# Editing an antibody Fv against an XRE family transcriptional regulator

The target was a bacterial XRE family transcriptional regulator.

Target sequence: MPQSLHPLGSAIKKQREKLGLSQEKLAERCGFDRTYISMLERGRRNPSLLNLLKLAEGLETSVSVLTEVYNGTRTNQSRARSANTSRNSRA

Starting Fv, with heavy (HC) and light (LC) chains each numbered sequentially: VH: EVKLVESGGDLVKPGGSLKLSCAASGFTFSDYSMSWVRQTPDKRLEWVATIAHLFGLKYYPDSVKGRFTISRDNAKNTLYLQMSSLKSEDTAMYYCARNEGYFSGYFAYWGQGTTVTVSS VL: DIELTQSPSSLTVTAGEKVTMSCKSSQSLYHDYLKENLLTWYQQKPGQPPKLLIYWASTRASGVPDRFTGSGSGRDFTLTISSVQAEDLAVYYCQNDRIFLTTFGAGTKLELK

The two are predicted to dock like this:
């Protein structure tokens, strides 16, 4: 599998552990099998956009945050303001 | 005007089953996550179930997991709670409530509730 | 589970007095992504469903009078009624409103002399 999937797997694992969730609990939240979470965290599966959206919801975050590791040297200020704006629009 | 109306509450024996309904109107039902919250006779509030508006994912506390199933029919603007293996501690007023936040589950709109009594 | 402890369990006060009640959480309610404390306050009058007062610790819901103020962060939260009125007779509940972990406090009953 491409090395390009390991950064996503690492981001998923870090966020899951930050929330104190087991792989089984995260799988339950997302409607996935625990094995699928394990494979994602090890960079062994390329998730669809729809599966990324389910993951983000279960991890209490956004696809944008989970994929930040793939960003280049673009303006970080725009990204931070967009996250704050998204929070306001939900109220 | 947002309106939520629960129905289906009844007297049921332990081990029995019951299905509650909540009719929703005054908003685009499919855009909102929906929840059931119950109030026991001692007036304590307890979250029972949530169904997310995206993908229909379902969440439960351990106290009802495996016994209760939340579902929705977006075409009928109706939320459901299927209860099985009922116990005396499930006796409560059951409220239908609309989730207002994306990762936050506070409730600006509640129904009037329907009473479930589980006793011999 | 996140436990919420409300104190006192009941209060008896005279109309016009300032009232303060506490909600303490066993864990921080700060949500890293939302940058908000996910603590909500409800008012419940006899025979009625709960009514939303304050969400995200300090944001007043639409139509809620200015005398109701929510404050606090992390694990310690306060609801203040600056000048209690007769219609404020109710039970007040706090809620940890994280979508997967939602729990409620046992309530504080407000009674007027």
């Amino acid at each position: 599998m491409p090395q390009s999937l390991h950064p996503l797997g690492s981001a998923i694992k870090k966020q899951r552990e930050k929330l104190g969730l087991s792989q089984e609990k995260l799988a339950e939240r997302c409607g996935f099998d625990r094995t699928y979470i394990s494979m994602l965290e090890r960079g062994r599966r390329n998730p669809s956009l729809l599966n990324l959206l389910k993951l983000a919801e279960g991890l209490e975050t956004s696809v944008s945050v989970l994929t930040e590791v793939y960003n280049g040297t673009r303006t970080n200020q725009s990204r931070a303001r967009s996250a704050n704006t998204s929070r306001n629009s939900r109220a | 005007e947002v309106k939520l109306v629960e129905s289906g509450g009844d007297l049921v024996k332990p081990g029995g089953s019951l299905k509650l309904s909540c009719a929703a109107s005054g908003f685009t039902f499919s855009d909102y996550s929906m929840s059931w919250v119950r109030q026991t006779p001692d007036k304590r509030l307890e979250w029972v179930a949530t169904i997310a508006h995206l993908f229909g994912l379902k969440y439960y506390p351990d106290s009802v997991k495996g016994r209760f199933t939340i579902s929705r029919d977006n075409a009928k603007n109706t939320l459901y709670l299927q209860m099985s293996s009922l116990k005396s501690e499930d006796t409560a007023m059951y409220y239908c409530a609309r989730n207002e936040g994306y990762f936050s589950g506070y409730f600006a709109y509640w129904g009037q509730g329907t009473t479930v009594t589980v006793s011999s | 589970d996140i436990e919420l402890t409300q104190s006192p369990s009941s209060l008896t006060v005279t109309a016009g007095e300032k009232v303060t009640m506490s909600c303490k959480s066993s864990q921080s309610l700060y949500h890293d992504y939302l940058k908000e404390n996910l603590l909500t306050w409800y008012q419940q009058k006899p025979g009625q469903p709960p009514k939303l007062l304050i969400y995200w610790a300090s944001t007043r819901a639409s139509g809620v009078p200015d005398r109701f103020t929510g404050s606090g962060s992390g694990r310690d939260f306060t609801l203040t009624i600056s000048s209690v009125q007769a219609e404020d007779l109710a039970v007040y509940y706090c809620q940890n409103d994280r979508i997967f972990l939602t729990t409620f406090g046992a309530g504080t009953k407000l009674e007027l002399k």

All structures and binding outcomes described here were computed, and none was measured in an assay.

## 1. HC position 57

The first edit was L to P at position 57 in HC CDR2, where the leucine rested against target C30. Predicted binding was weaker, and the starting design remained the parent. The variant could not be placed reliably on the target. Proline may have cost the leucine's contact, distorted the loop, or both.

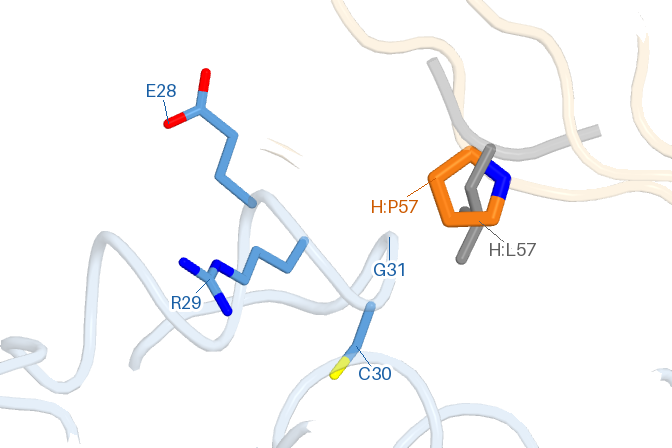
HC L to P at position 57 near target R29 and C30, with the old side chain gray, the new one orange and target residues blue. The close-ups each come from a single predicted structure, whose polar contacts are dashed; the description keeps to bonds found in a majority of the models.

## 2. HC positions 52 and 59

This variant combined A to K at position 52 with Y to H at position 59, both in HC CDR2. The alanine had only grazed target E57, while the tyrosine lay against target R29. The pair strengthened predicted binding and was carried forward.

HC K52 lay along target E57 and formed a salt bridge with it, while HC H59 kept the contact with target R29. LC R98 also came near the like-charged target R29. Since neither edit was made alone, the gain could not be assigned to the new salt bridge.

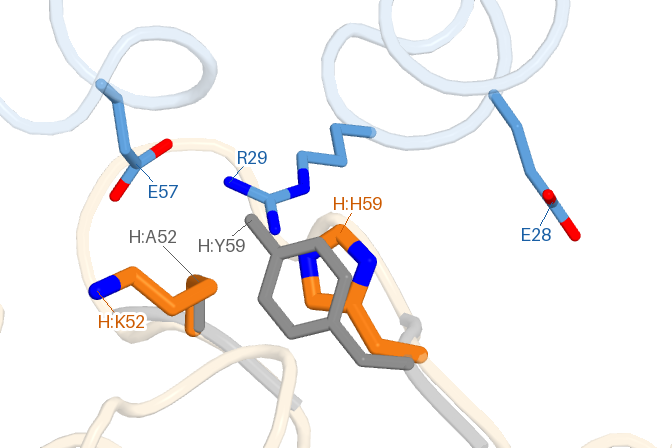
HC A to K at position 52 and Y to H at position 59, with target E28, R29 and E57.

## 3. LC position 100

In LC CDR3, F100 sat among target R29, E57, G58 and E60. With F to W at position 100, predicted binding was about the same, so the parent was kept. The tryptophan reached the same residues in a shifted pose and hydrogen-bonded to the backbone of target E57. The site apparently accepted either aromatic ring, with no net benefit from the extra bond.

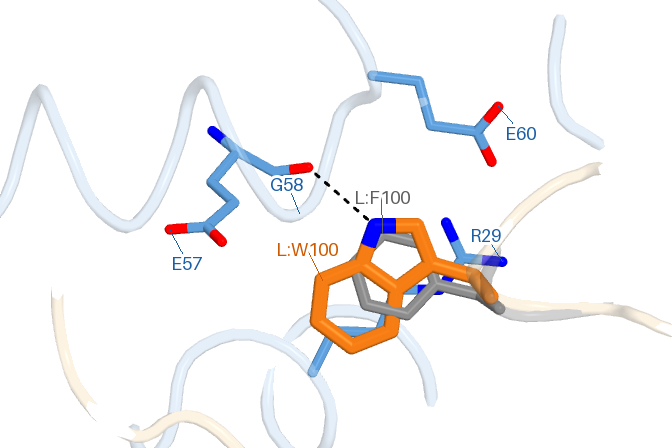
LC F to W at position 100 among target R29, E57, G58 and E60, with the parent superimposed on the new pose.

## 4. LC position 98

The edit R to G at position 98 in LC CDR3 removed a side chain that formed a salt bridge with target E60 and lay near target R29. Predicted binding hardly changed, and the arginine stayed.

Glycine made no lasting contact, the pose moved, and HC K52 lost its packing against target E57. Relief of the repulsion from target R29 may have offset the lost bridge, or the bridge may have been worth little.

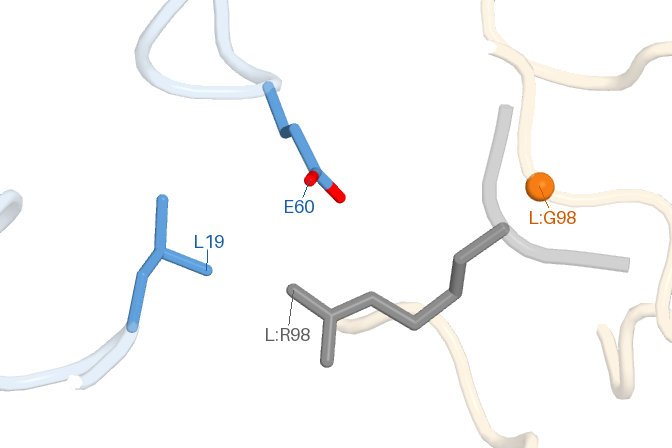
LC R to G at position 98, with target L19 and E60.

## 5. LC position 31

H31 in LC CDR1 leaned on target E60 and hydrogen-bonded to it. The edit H to E at position 31 made predicted binding much weaker and was dropped. No dependable pose emerged, but placing one carboxylate beside another probably turned a favorable contact into a repulsion.

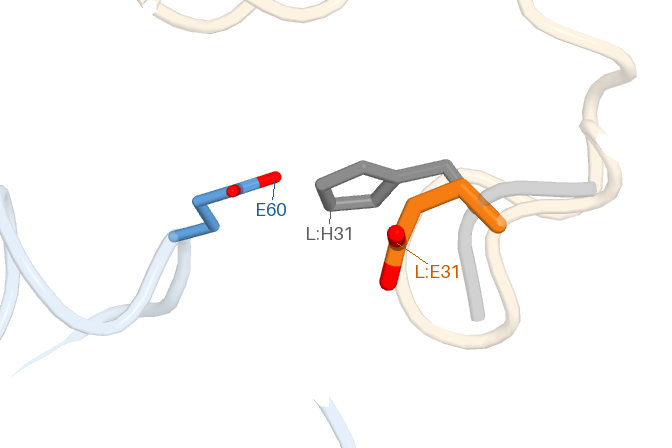
LC H to E at position 31 beside target E60, with the variant superimposed on the parent's pose.

## 6. HC position 103 and LC position 100

Both CDR3 loops were edited, with F to R at position 103 in HC and F to Q at position 100 in LC. The HC ring had touched target E57, E60 and T61, and the LC ring target R29, E57, G58 and E60. Predicted binding was far weaker, and neither edit was kept.

The variant had no trustworthy pose to inspect. Replacing both rings with flexible polar side chains plausibly removed important packing, though either edit could have dominated.

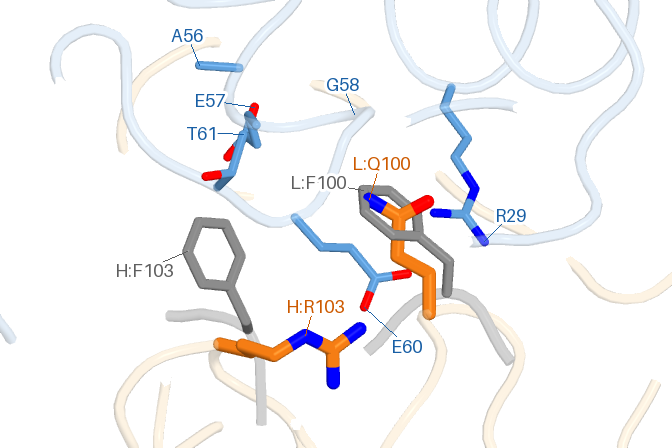
HC F to R at position 103 and LC F to Q at position 100, overlaid on the parent's pose with target R29, E57, G58, E60 and T61.

## 7. LC position 100

Next came F to E at position 100 in LC, replacing the ring that met target R29, E57, G58 and E60. A large drop in predicted binding left the parent in place. The variant's placement was uncertain, but glutamate likely gave up the aromatic packing while bringing negative charge close to target E57 and E60.

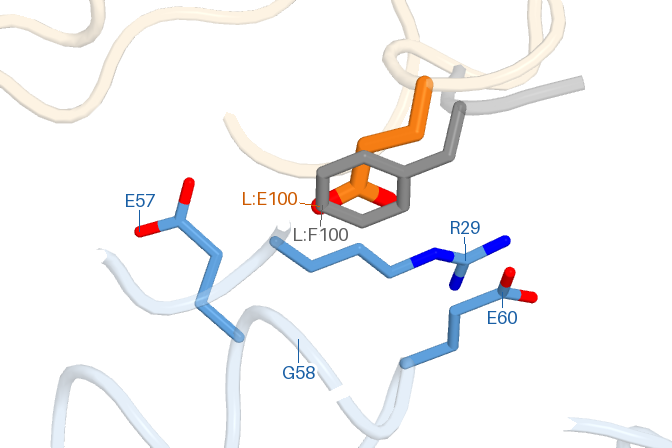
LC F to E at position 100, with target R29, E57, G58 and E60.

## 8. HC position 103

The edit F to L at position 103 in HC changed the side chain lying against target E57, E60 and T61. Predicted binding became much stronger, and this variant became the parent.

Leucine still touched target E57 and E60, and neighboring HC Y102 gained a hydrogen bond to the backbone of target T61. LC I99 settled against target E57. LC R98 moved clear of target R29 and packed against target E60, which LC F100 no longer touched. The smaller hydrophobic side chain probably let the surrounding residues seat better.

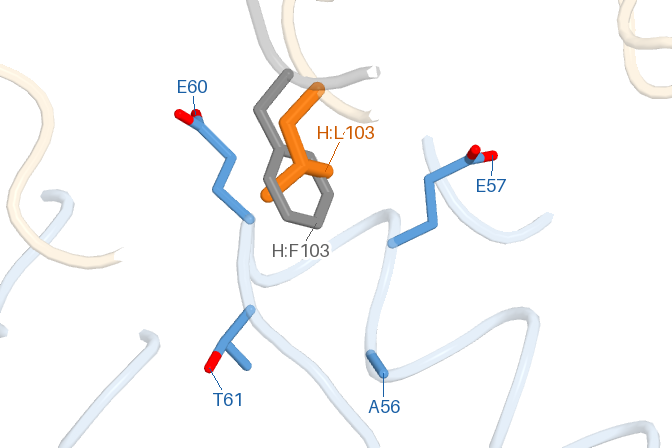
HC F to L at position 103, with target A56, E57, E60 and T61.

## 9. LC positions 31 and 33

In LC CDR1, H to R at position 31 was paired with Y to F at position 33. The histidine had touched and hydrogen-bonded to target E60, and the tyrosine had covered target T61, S62 and V65. The variant was predicted to bind far more weakly and was set aside.

LC R31 formed a salt bridge with target E60, while LC F33 met target E60 and T61 but missed S62 and V65. HC Y102 lost its packing against target E57, as did LC R98 and I99 against target E60. The new bridge apparently could not compensate for the poorer fit, though the edits' effects could not be separated.

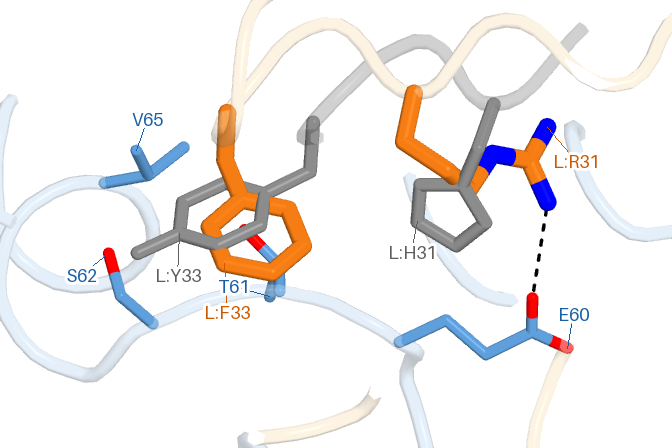
LC H to R at position 31 and Y to F at position 33, with target E60, T61, S62 and V65.

## 10. LC positions 59 and 98

This variant carried T to N at position 59 in LC CDR2 and R to N at position 98 in LC CDR3. The threonine had no persistent target contact, whereas the arginine lay against target E60 in a salt bridge. Predicted binding was essentially unchanged, and the parent stood.

In a shifted pose, LC N59 stayed out of contact and LC N98 hydrogen-bonded to target E60. LC F100 regained target E60, while LC I99 lost target E57 and E60. Again the arginine's salt bridge seemed dispensable.

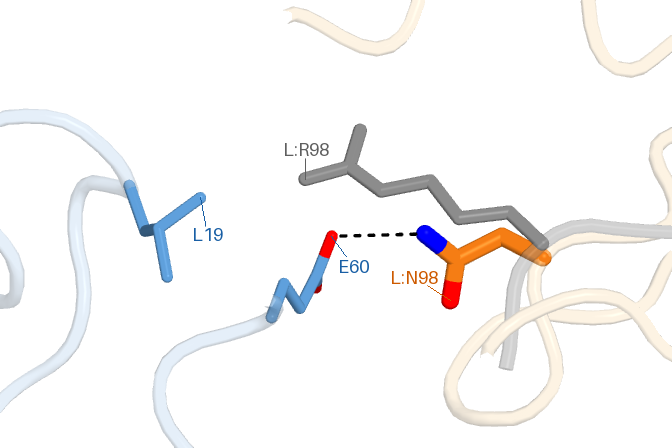
LC R to N at position 98, with target L19 and E60.

## 11. HC positions 102 and 103

The HC CDR3 edits were Y to F at position 102 and L to F at position 103. The tyrosine had touched target E57 and hydrogen-bonded to the backbone of target T61, and the leucine had contacted target E57 and E60. Together they weakened predicted binding sharply, so both were discarded.

HC F102 still met target E57 but had no hydroxyl for the hydrogen bond, and HC F103 touched target E57, E60 and T61. The other contacts gained in variant 8 disappeared too, and HC F55 lost target L50. Undoing the leucine edit might have explained much of the loss, leaving the hydroxyl's own value unknown.

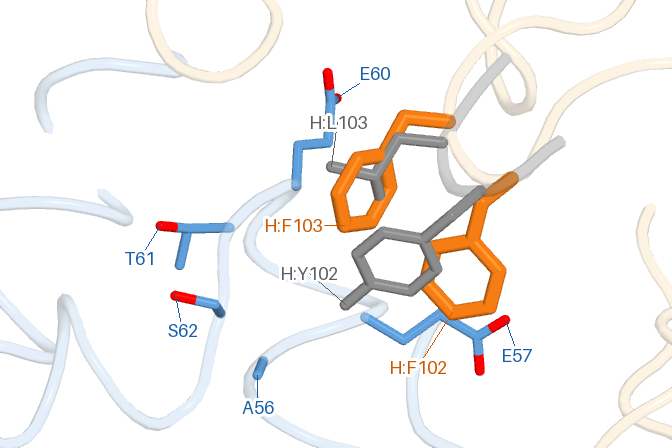
HC Y to F at position 102 and L to F at position 103, with target E57, E60 and T61.

## 12. LC position 33

LC Y33 spanned target T61, S62 and V65. After Y to N at position 33, predicted binding was much weaker, and the tyrosine was retained.

Asparagine hydrogen-bonded to target T61 and still reached V65. However, LC H31 traded its earlier contacts with target E60 for a bond to that residue's backbone, and HC L103 lost target E57. The broad ring probably supplied packing and supported its neighbors in a way that a small amide could not.

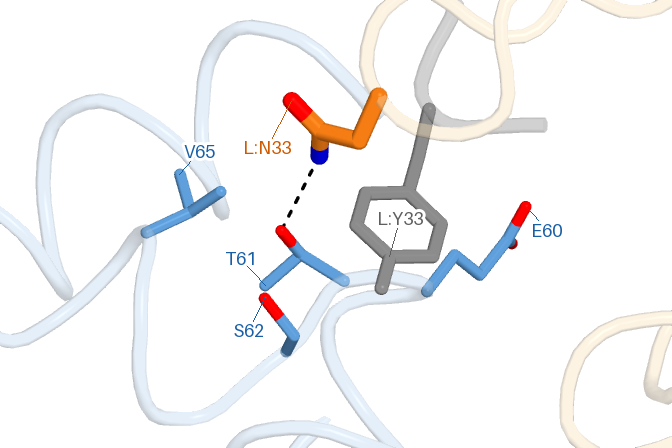
LC Y to N at position 33, with target E60, T61, S62 and V65.

## 13. HC position 52

The edit K to G at position 52 in HC removed the lysine that formed a salt bridge with target E57. Predicted binding was stronger, making this the new parent.

Glycine had no stable contact with the target, so the contacts did not explain the gain. Perhaps confining and desolvating the lysine had cost more than its bridge returned, or glycine suited the loop better.

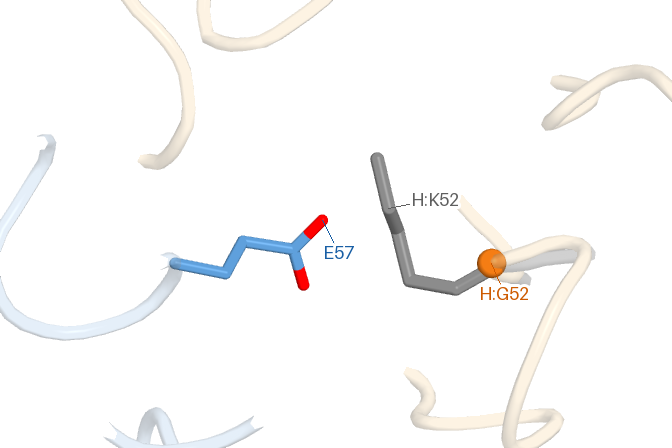
HC K to G at position 52, with target E57.

## 14. HC position 103 and LC position 98

Here L to F at position 103 in HC accompanied R to H at position 98 in LC. In this parent the leucine touched target E57, E60 and T61, and the arginine made both packing and ionic contact with target E60. Predicted binding fell steeply, and the parent was kept.

HC F103 met only target E60 and T61, and LC H98 just brushed target E60. HC Y102 lost its bond to the target T61 backbone, and both it and LC I99 came away from target E57. Given the earlier tolerance at LC position 98, the phenylalanine was the likelier cause.

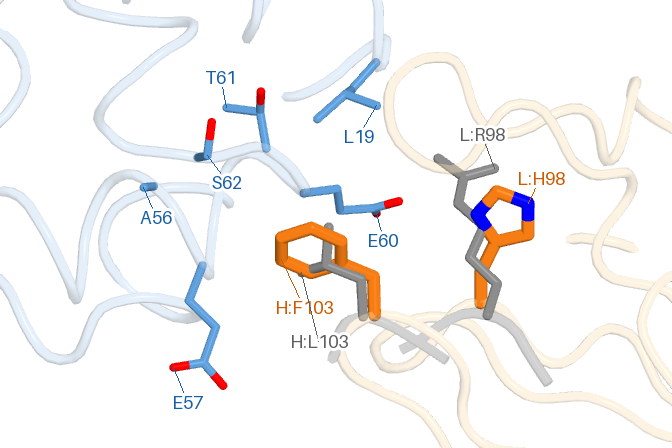
HC L to F at position 103 and LC R to H at position 98, with target E57, E60 and T61.

## 15. LC position 31

The edit H to L at position 31 in LC replaced the ring that touched and hydrogen-bonded to target E60. Weaker predicted binding followed, and histidine stayed. Leucine still touched target E60 but could not hydrogen-bond to it, and LC R98 and I99 lost their packing there. This suggested that the glutamate was better served by a compact hydrogen-bond donor.

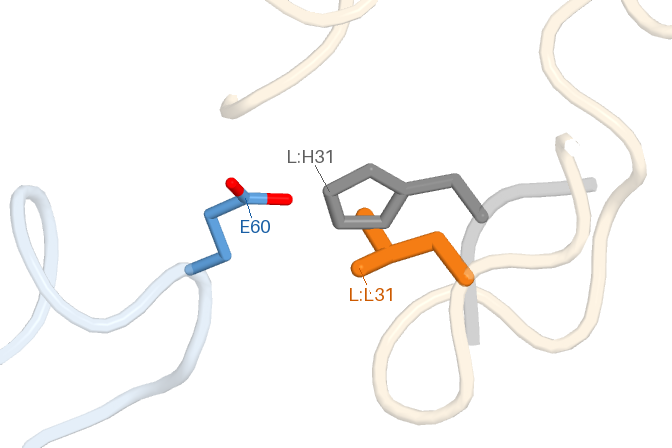
LC H to L at position 31, with target E60.

## 16. HC position 103

HC L103, in contact with target E57, E60 and T61, was exchanged for its isomer by L to I at position 103. Predicted binding weakened, and the edit was not kept. The pose shifted, isoleucine reached only target E60, and LC I99 lost that same residue. Branching closer to the backbone seemed to fit less well, despite the equal size.

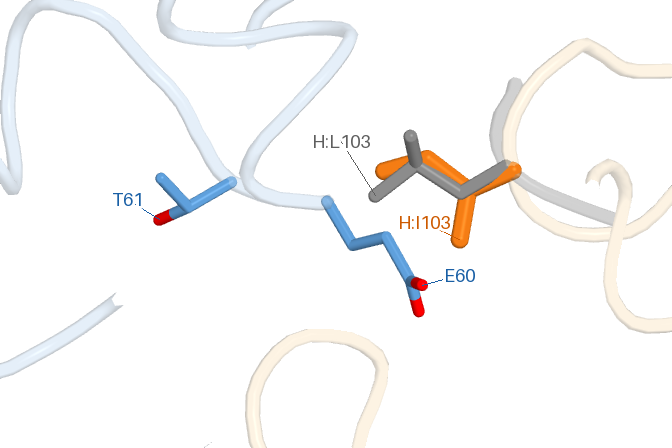
HC L to I at position 103 near target E60 and T61, with the parent superimposed on the new pose.

## 17. HC position 103 and LC position 37

This variant joined L to F at position 103 in HC with N to D at position 37 in LC CDR1. The leucine lay against target E57, E60 and T61, while the asparagine had no regular target contact. The result was much weaker predicted binding, and neither edit was adopted.

LC D37 remained out of contact, and HC F103 touched only target E60 and T61. HC Y102 lost target E57 and its bond to the T61 backbone, and HC F55 lost target L50. The resemblance to variant 14 pointed to the phenylalanine, although an effect of the added charge could not be excluded.

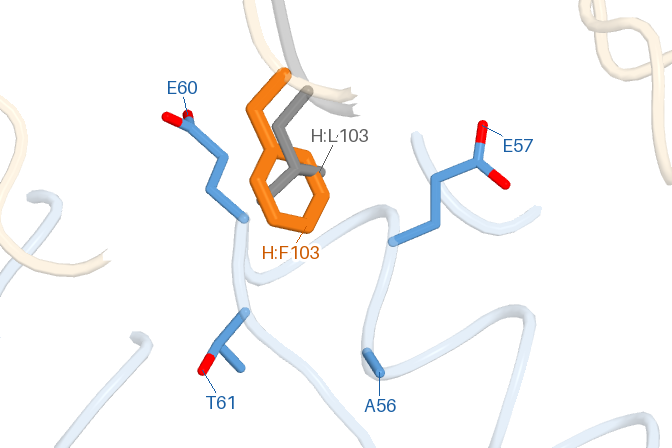
HC L to F at position 103, with target A56, E57, E60 and T61.

## The final design and what the predictions favored

Variant 13 was the best overall, with a confidently modelled interface and much stronger predicted binding than the start. Its net edits were all in HC: A to G at position 52, Y to H at position 59 and F to L at position 103.

Final sequence: VH: EVKLVESGGDLVKPGGSLKLSCAASGFTFSDYSMSWVRQTPDKRLEWVATIGHLFGLKHYPDSVKGRFTISRDNAKNTLYLQMSSLKSEDTAMYYCARNEGYLSGYFAYWGQGTTVTVSS VL: DIELTQSPSSLTVTAGEKVTMSCKSSQSLYHDYLKENLLTWYQQKPGQPPKLLIYWASTRASGVPDRFTGSGSGRDFTLTISSVQAEDLAVYYCQNDRIFLTTFGAGTKLELK

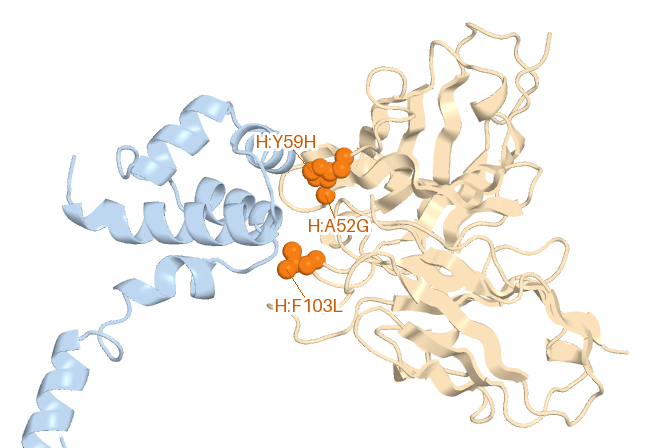
The whole final complex, with the target pale blue, the binder pale orange and side chains that differ from the start as orange spheres.

The predictions favored close packing and well-placed hydrogen bonds around target E57, E60 and T61. That meant leucine at HC 103, beside an HC Y102 able to reach the target backbone, and histidine at LC 31 facing target E60. They also favored aromatic rings at LC 100, where F and W served about equally, and at LC 33, where tyrosine covered target T61, S62 and V65.

Farther out, HC F55 lay against target L50, L53 and K54, HC L57 against target C30 and K54, and HC H59 against target R29. Salt bridges joined HC K65 to target E28 and LC D32 to target K18. Of these positions, only HC 57 was edited alone, so the others' preferences remained open.

Although the center of the site was acidic, the predictions did not call for positive charge: LC R98 was replaceable, and glycine outperformed lysine at HC 52. They argued against glutamate at LC 31 or 100, leucine at LC 31, asparagine at LC 33, proline at HC 57, and phenylalanine or isoleucine at HC 103.